The target is a DNA transformation protein from Parasphingorhabdus, possibly a single domain of it.

Target sequence: MPVSAEYKEFLQELFEPLGRIKTKSMFGVDGVFMKLPDGDLMFGLIADETLYLKVDDTTRADFEAEDKRPFVYESKNGKQDVASYYELPEALYDEPDVFSDWARKAFDVALRAKKPKKKRKNKS

Starting nanobody (VHH), numbered sequentially along the chain: EVQLVESGGGLVQAGGSLRLFCAASGFTVSSSFMAWLRQAPGKRREWVALIYADGATRYADSVKDRFTISRDNAKNTVSLQMNSLKPEDTAIYFCARIDGVTEPLWGQGTQVTVSS

Modelled complex:
């Protein structure tokens, strides 16, 4: 189920204050990425022409206050919540400055969660 | 050719200040999404500060209120002002360009060593 080129262009315009984004088709969704020196960083996803942004404990309450829910996909075992991605409030599509703040926070969340090669720290 | 060159690193005492510079060539920093990252010995590389295309900034919690990222469009540089330095800030600091369309670009890094 491809996301329309028109919707992708619209999102590119919305994200412009952050920088140019990359969208990449994945099974059932499109991922929203920036390219980092260490590899691509996904901080959003698109399903059924709906944008979801990466969240963690520092931002989840903002989405819940707007009655937004996690992305849900169908699996062999039924519907599965992806607790790290929440639906963007519809009003923000028309509020570029507020959208930019939420999008930057999503990028920050994704960046903090990025997993490099693991190294075990010794306690001192 | 497109490159980033970091400079300004050195040895500084805890509580001191240091300013890092990142000189860009082959592109302009004025509307570019730029970042500073760092890697301490034996640790993973972590982001430190971001400056988005529109000039808005973000900082890692560990450096918030102590570090300031900025761009100098006339000199085509990105800077990182580091105040109230701590030994845990010791690392190689890298400047990077972030973009969804073009391949990422980063420099060789500059060493910052904070003595106690």
């Amino acid at each position: 189920m491809p996301v329309s080129a028109e919707y992708k262009e619209f999102l590119q315009e919305l994200f412009e204050p952050l920088g140019r984004i990359k969208t990449k088709s994945m099974f059932g969704v499109d991922g929203v990425f920036m390219k980092l020196p260490d590899g691509d960083l996904m901080f959003g996803l698109i399903a059924d022409e709906t944008l979801y942004l990466k969240v963690d404990d520092t931002t989840r309450a903002d989405f819940e206050a707007e009655d937004k829910r996690p992305f849900v996909y169908e699996s062999k075992n039924g519907k599965q919540d992806v607790a790290s991605y929440y639906e963007l409030p519809e009003a923000l599509y028309d509020e570029p400055d507020v959208f930019s703040d939420w999008a930057r926070k999503a990028f920050d969340v994704a960046l903090r969660a990025k997993k490099p090669k693991k190294k075990r720290k010794n306690k001192s | 050719e497109v490159q980033l060159v970091e400079s300004g690193g050195g040895l500084v005492q805890a509580g001191g200040s240091l300013r890092l510079f990142c000189a860009a060539s082959g592109f302009t920093v004025s509307s570019s999404f730029m970042a500073w990252l760092r890697q301490a010995p034996g640790k993973r590389r972590e982001w430190v500060a971001l400056i988005y295309a529109d000039g808005a900034t973000r900082y890692a919690d560990s450096v918030k209120d102590r570090f300031t990222i900025s761009r100098d469009n006339a000199k085509n540089t990105v800077s990182l002002q580091m105040n109230s330095l701590k030994p845990e800030d010791t690392a190689i600091y890298f400047c990077a360009r972030i973009d969804g369309v073009t391949e990422p670009l980063w420099g060789q890094g500059t060493q910052v060593t904070v003595s106690s």

All structures and binding effects described here were computed, and none was measured.

## Round 1: Y52->L

Y52->L, in the binder's CDR2, was predicted to destabilize the complex strongly. The tyrosine had packed against the target's L18 and R104 and hydrogen-bonded to the R104 backbone. With leucine, no reliable binding arrangement emerged, suggesting that a shorter, branched side chain could not replace the flat ring between these helical residues. The starting design remained the baseline.

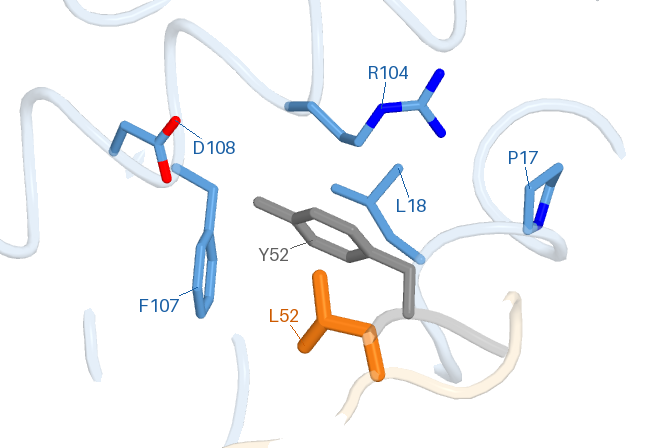
Y52->L near target L18, R104 and F107, with the old side chain in gray, the new one in orange and target residues in blue. Throughout, dashed lines are the polar contacts of just the one model drawn; the discussion ignores those that don't recur across predictions.

## Round 2: R58->D

The CDR2 mutation R58->D was predicted to stabilize the complex and became the baseline. Arginine had packed against the target's D108 and formed a salt bridge with it, whereas aspartate put a negative charge beside that acid, which would normally be unfavorable. Binder F33 gained contact with target L18, but the contacts do not readily explain the improvement.

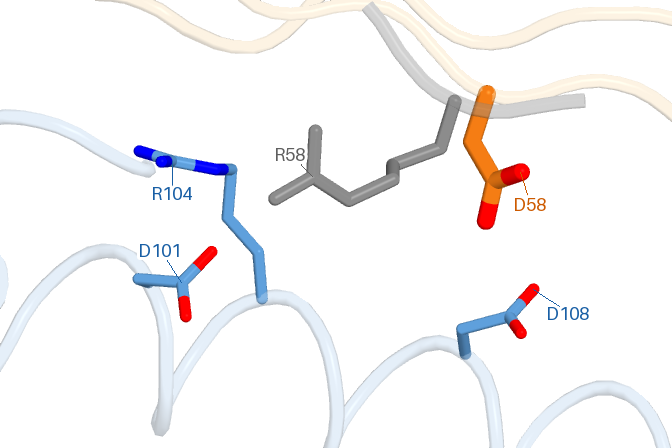
R58->D with target D101, R104 and D108.

## Round 3: F33->L

A large destabilization was predicted for F33->L in CDR1, and it was discarded. The binder's phenylalanine had lain against a hydrophobic patch of target L18, M34 and F107, of which leucine reached only F107. Backbone hydrogen bonds from binder A53 to target L18 and binder D99 to target K35 also disappeared. The ring probably filled this patch in a way that helped seat the neighboring loops.

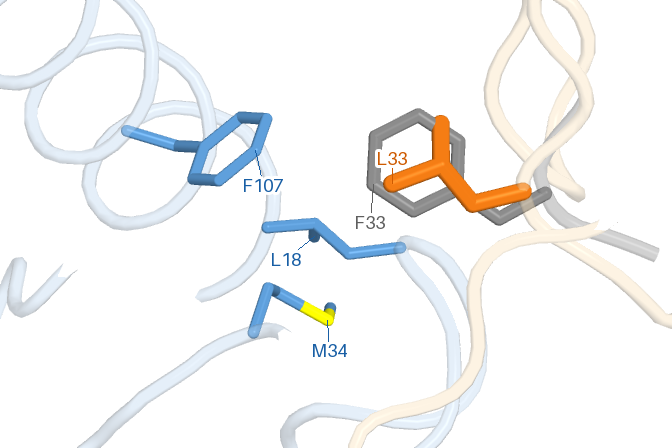
F33->L with target L18, M34 and F107.

## Round 4: D99->E

D99->E, in CDR3, was predicted to destabilize the complex sharply and was not kept. Aspartate had packed against the target's R20 and made a salt bridge to it. Glutamate lost both interactions, though the backbone hydrogen bond to target K35 survived, and binder F33 lost contact with target L18. The charge was unchanged, so the extra methylene likely put the carboxylate out of position.

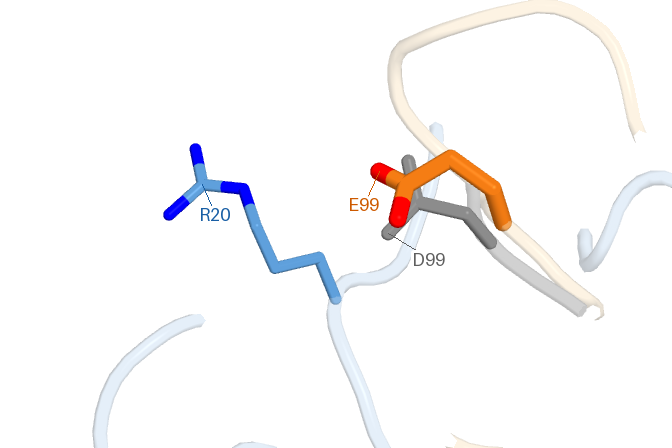
D99->E with target R20.

## Round 5: V101->Y

With V101->Y in CDR3, the prediction was a much less stable complex, so the baseline stood. Valine had rested on target R20, and tyrosine extended that contact to K22. New backbone hydrogen bonds joined binder D99 to target R20 and binder G100 to target K35. However, binder F33 and A53 lost interactions with target L18, and binder R44 left target P116. Accommodating the ring may have cost more elsewhere than it gained locally.

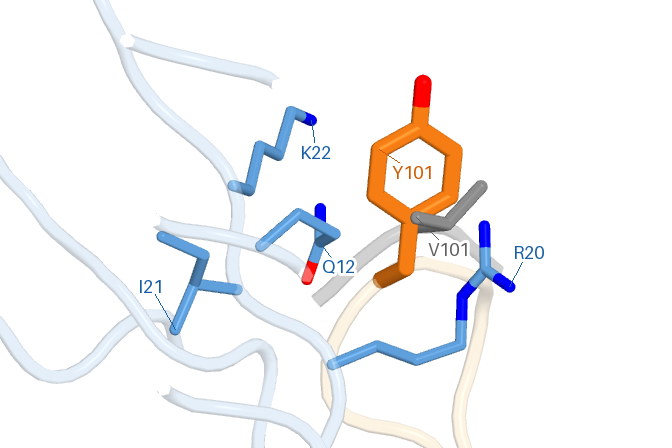
V101->Y with target Q12, R20, I21 and K22.

## Round 6: G100->D

G100->D was predicted to be strongly destabilizing and was dropped. This CDR3 glycine had made a backbone hydrogen bond with target R20, and the aspartate variant could not be docked with confidence. An acid might seem suited to the nearby target arginine and lysines, but such a close backbone approach may leave no room for a side chain.

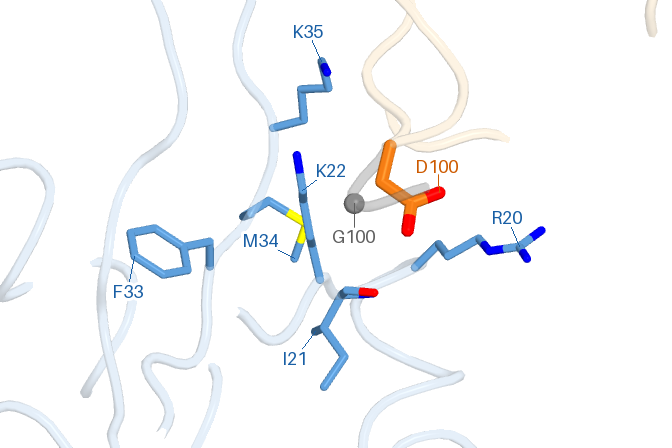
G100->D with target R20, K22, M34 and K35.

## Round 7: A53->R

A53->R in CDR2 was predicted to stabilize the complex, and it joined D58 in the baseline. Alanine had made backbone hydrogen bonds to target P17 and L18. Arginine kept the P17 bond, packed along L18 and G19, and reached E16 to form a salt bridge, plausibly the source of the gain.

Other contacts rearranged too. Binder D99 switched its backbone bond from target K35 to R20, and binder G100 bonded to K35. Binder F33 lost contact with target L18, as did binder I98 with target M34.

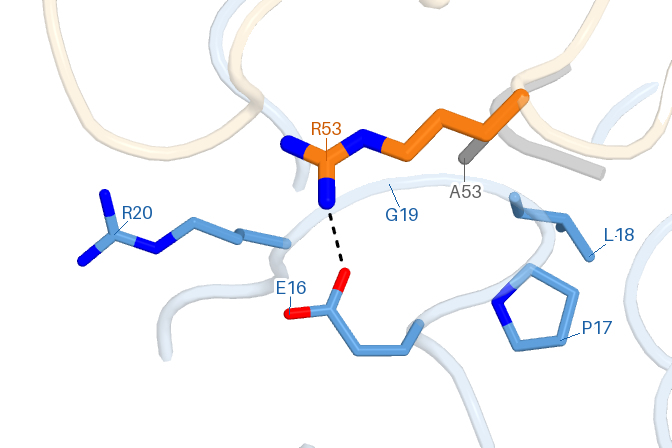
A53->R with target E16, P17, L18, G19 and R20.

## Round 8: R53->P

Predicted stability fell steeply with R53->P, so arginine stayed. Proline still touched target L18 but lost the E16 salt bridge, the G19 packing and the P17 backbone bond. The binder shifted, and its D99 lost the backbone bond to target R20. Proline lacks an amide hydrogen and restricts the backbone, which could explain why it failed to hold a bond that both alanine and arginine had made.

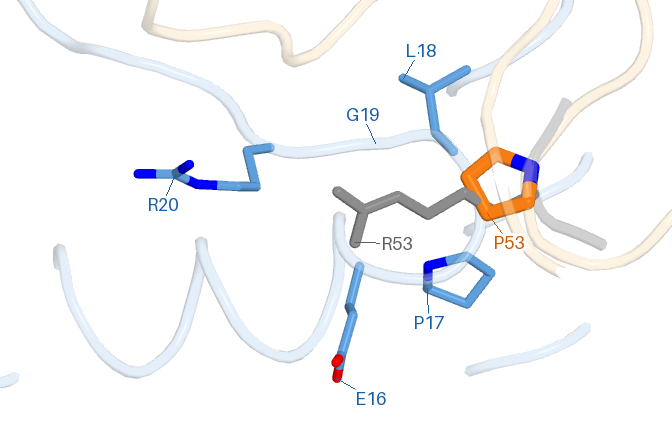
R53->P with target E16, P17, L18, G19 and R20.

## Round 9: I98->L

I98->L, in CDR3, was predicted to destabilize the complex and was set aside. Both isomers packed against the target's L36 and P37, so the contacts alone do not account for the difference. Isoleucine branches closer to the backbone, which may fit this surface or support the loop better.

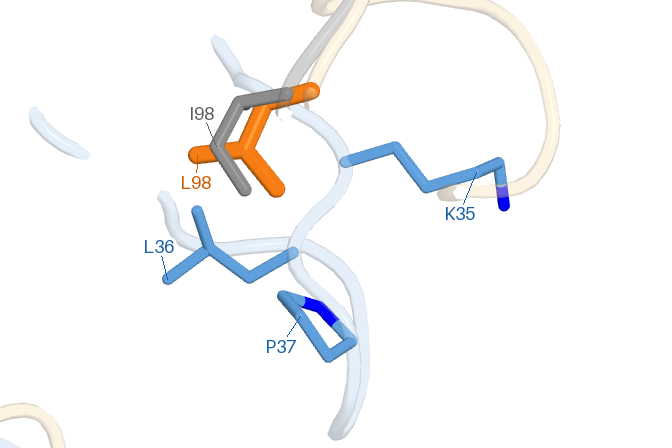
I98->L with target K35, L36 and P37.

## Round 10: P104->I

For P104->I, also in CDR3, the predicted destabilization was large, and proline was retained. It had nestled against target K35, L36 and P37, while isoleucine gave no dependable model of the complex. Hydrophobicity alone apparently was not enough: the compact ring probably both matched the surface and held the loop in shape.

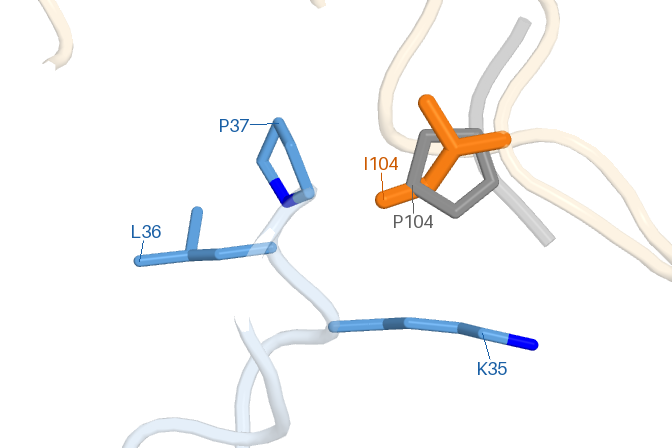
P104->I with target K35, L36 and P37.

## Round 11: T102->P

T102->P was predicted to destabilize the complex severely and was not adopted. The CDR3 threonine had only grazed target K35, and the proline variant gained a hydrogen bond to K35 through its backbone. Yet binder D99 lost its salt bridge and backbone bond to target R20, and binder L37 parted from target P37. Constraining even a peripheral position seems to have disturbed more valuable contacts.

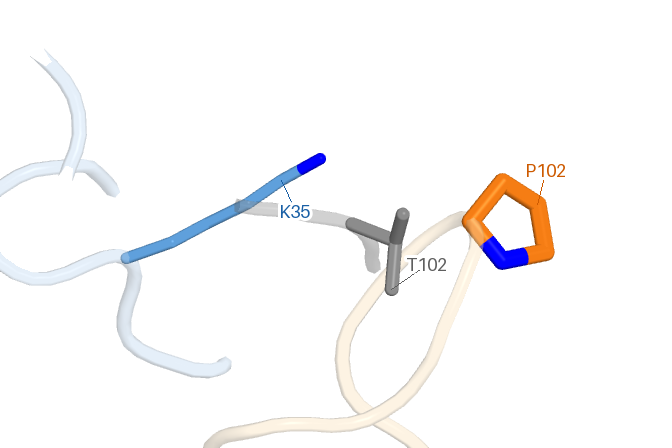
T102->P with target K35.

## Round 12: G100->L

G100->L left the complex far less stable in the prediction, and the baseline did not change. The binder's glycine now bonded to the backbone of target K35, and leucine yielded no trustworthy bound structure. Since a nonpolar residue fared as poorly as aspartate, charge was unlikely to be the whole problem.

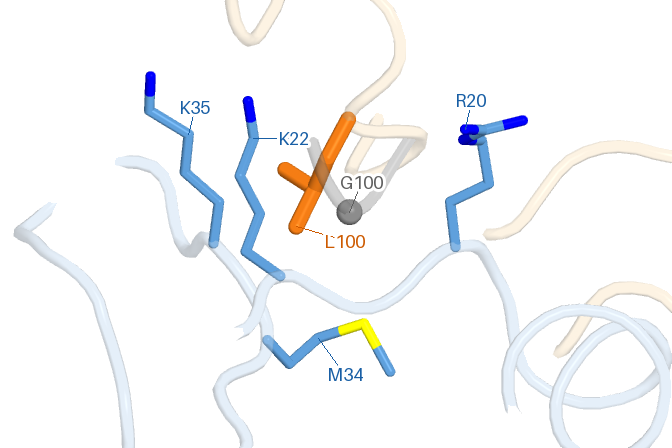
G100->L with target R20, K22, M34 and K35.

## Round 13: G100->W

Strong destabilization was also predicted for G100->W, which was discarded. In place of glycine's backbone bond to target K35, there was again no convincing binding geometry. Acidic, aliphatic and aromatic replacements had all fared alike, suggesting that the loop needed glycine's small size or its access to unusual backbone angles.

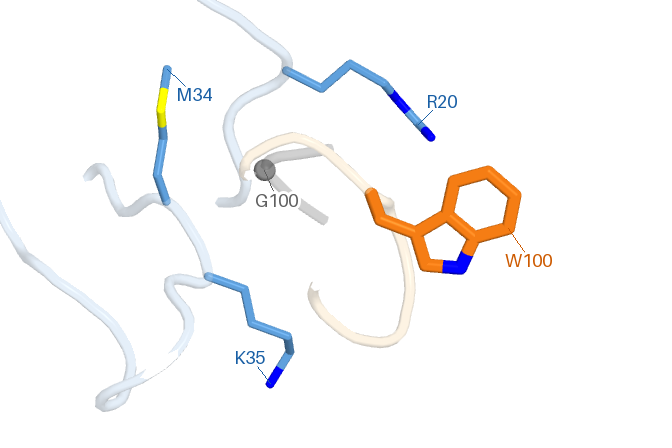
G100->W, laid onto the earlier design's pose, with target R20, M34 and K35.

## Round 14: Y52->F

Y52->F was predicted to stabilize the complex and entered the baseline alongside R53 and D58. Both rings packed against target L18, R104 and F107, so no new contact explains the gain. Tyrosine's initial hydrogen bond to the R104 backbone was already absent by this stage. Removing the hydroxyl may therefore have avoided burying an unpartnered polar group.

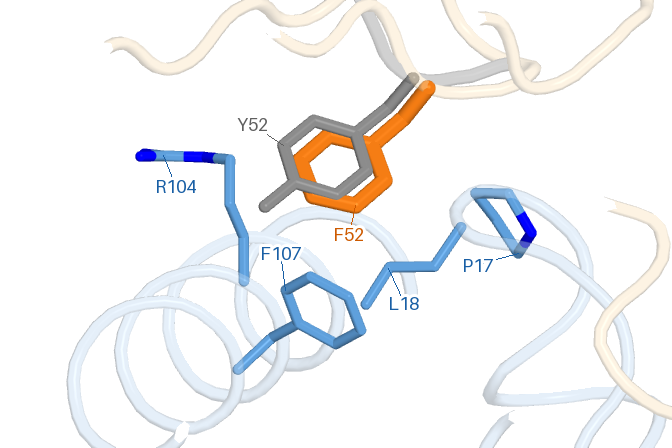
Y52->F with target P17, L18, R104 and F107.

## Round 15: D54->M

D54->M in CDR2 left predicted stability essentially unchanged, and aspartate was kept. Methionine preserved the packing and backbone hydrogen bond with target P17 and added contact with L18. Aspartate's initial salt bridge to target R104 had already gone, so this position appeared to work mainly through its backbone.

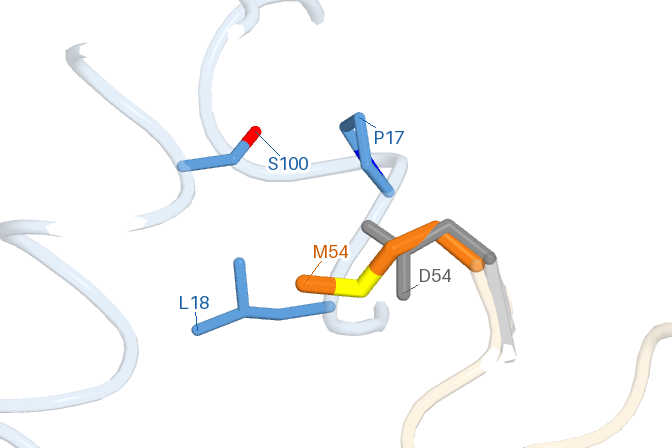
D54->M with target P17, L18 and S100.

## Round 16: F52->M

F52->M was predicted to destabilize the complex greatly, leaving phenylalanine in place. Methionine still met target L18 and R104 but no longer reached F107. Together with the leucine result, this suggested that the site wanted a rigid aromatic ring rather than just any hydrophobic side chain.

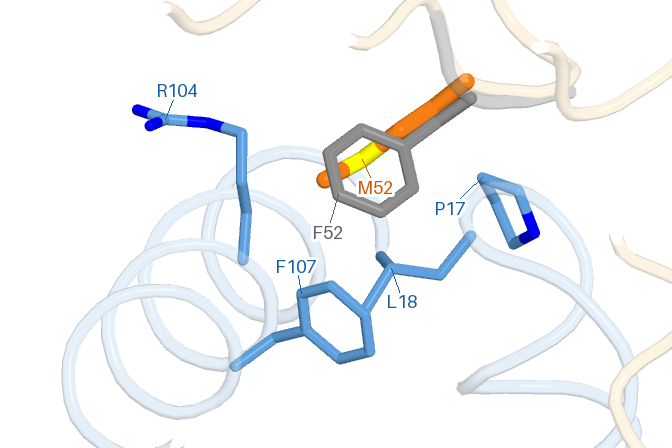
F52->M with target P17, L18, R104 and F107.

## Round 17: F33->Y

A large loss of stability was predicted for F33->Y, so it was not carried forward. The binder's phenylalanine had packed against target M34 and F107, while tyrosine produced no well-defined complex. The added hydroxyl was probably too bulky or too polar for this hydrophobic patch.

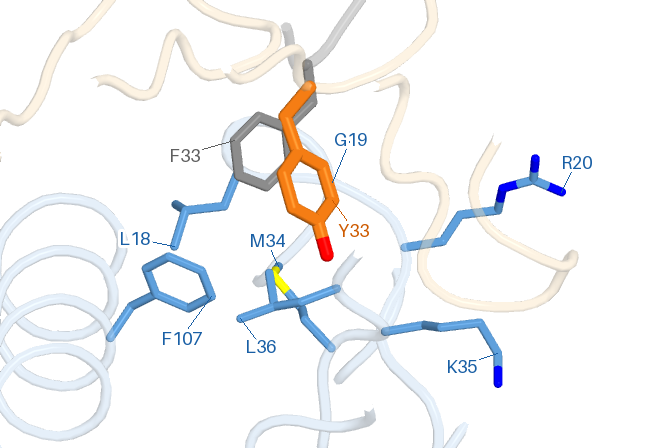
F33->Y with target L18, M34, L36 and F107.

## Round 18: F33->G

F33->G was predicted to destabilize the complex heavily and was dropped. Without the ring that had met target M34 and F107, the position made no consistent contact. Binder A96, I98 and D99 gained interactions with target P37, M34 and K35, respectively, but binder L37 and I98 left target P37, and binder R53 stopped packing on target L18. The rearrangement apparently could not make up for the empty space.

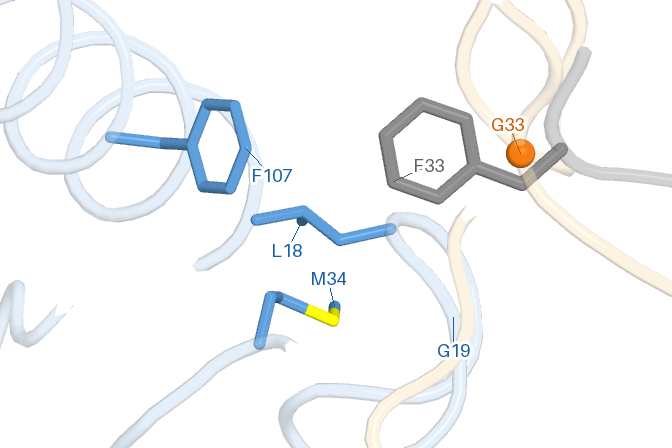
F33->G with target L18, G19, M34 and F107.

## The best design and what the target wants

The best design was the baseline from round 14, carrying Y52->F + A53->R + R58->D. It was predicted to form a far more stable complex than the starting nanobody, with a confidently modelled interface.

Its sequence: EVQLVESGGGLVQAGGSLRLFCAASGFTVSSSFMAWLRQAPGKRREWVALIFRDGATDYADSVKDRFTISRDNAKNTVSLQMNSLKPEDTAIYFCARIDGVTEPLWGQGTQVTVSS

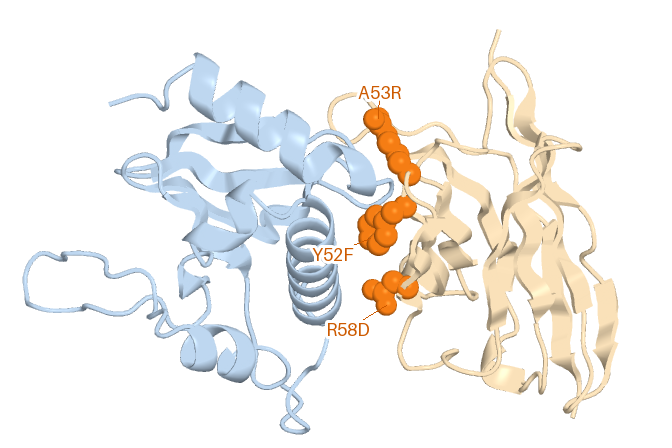
The whole final complex, with the target in pale blue, the binder in pale orange and side chains that differ from the start as orange spheres.

The predictions favored phenylalanine at binder positions 33 and 52, covering the target surface formed by L18, M34, F107 and R104. Nonaromatic replacements were costly at both, and tyrosine was inferior, especially at 33. Framework W47 and CDR2 L50 extended the packing to target L111 and F107, though neither was varied.

In CDR2, the models preferred arginine at 53, reaching target E16 while its backbone bonded to P17. Position 54 accepted aspartate or methionine. Aspartate was favored over arginine at 58 despite neighboring target D108, an unexplained result that offers no general rule about charge.

In CDR3, the predictions favored I98 and P104 against target L36 and P37, the short acid D99 and compact V101 against target R20, and glycine at 100 beside the target K35 backbone. They argued against enlarging positions 99 to 101, introducing proline at 53 or 102, or assuming that an added contact or a chemically similar side chain would preserve the fit.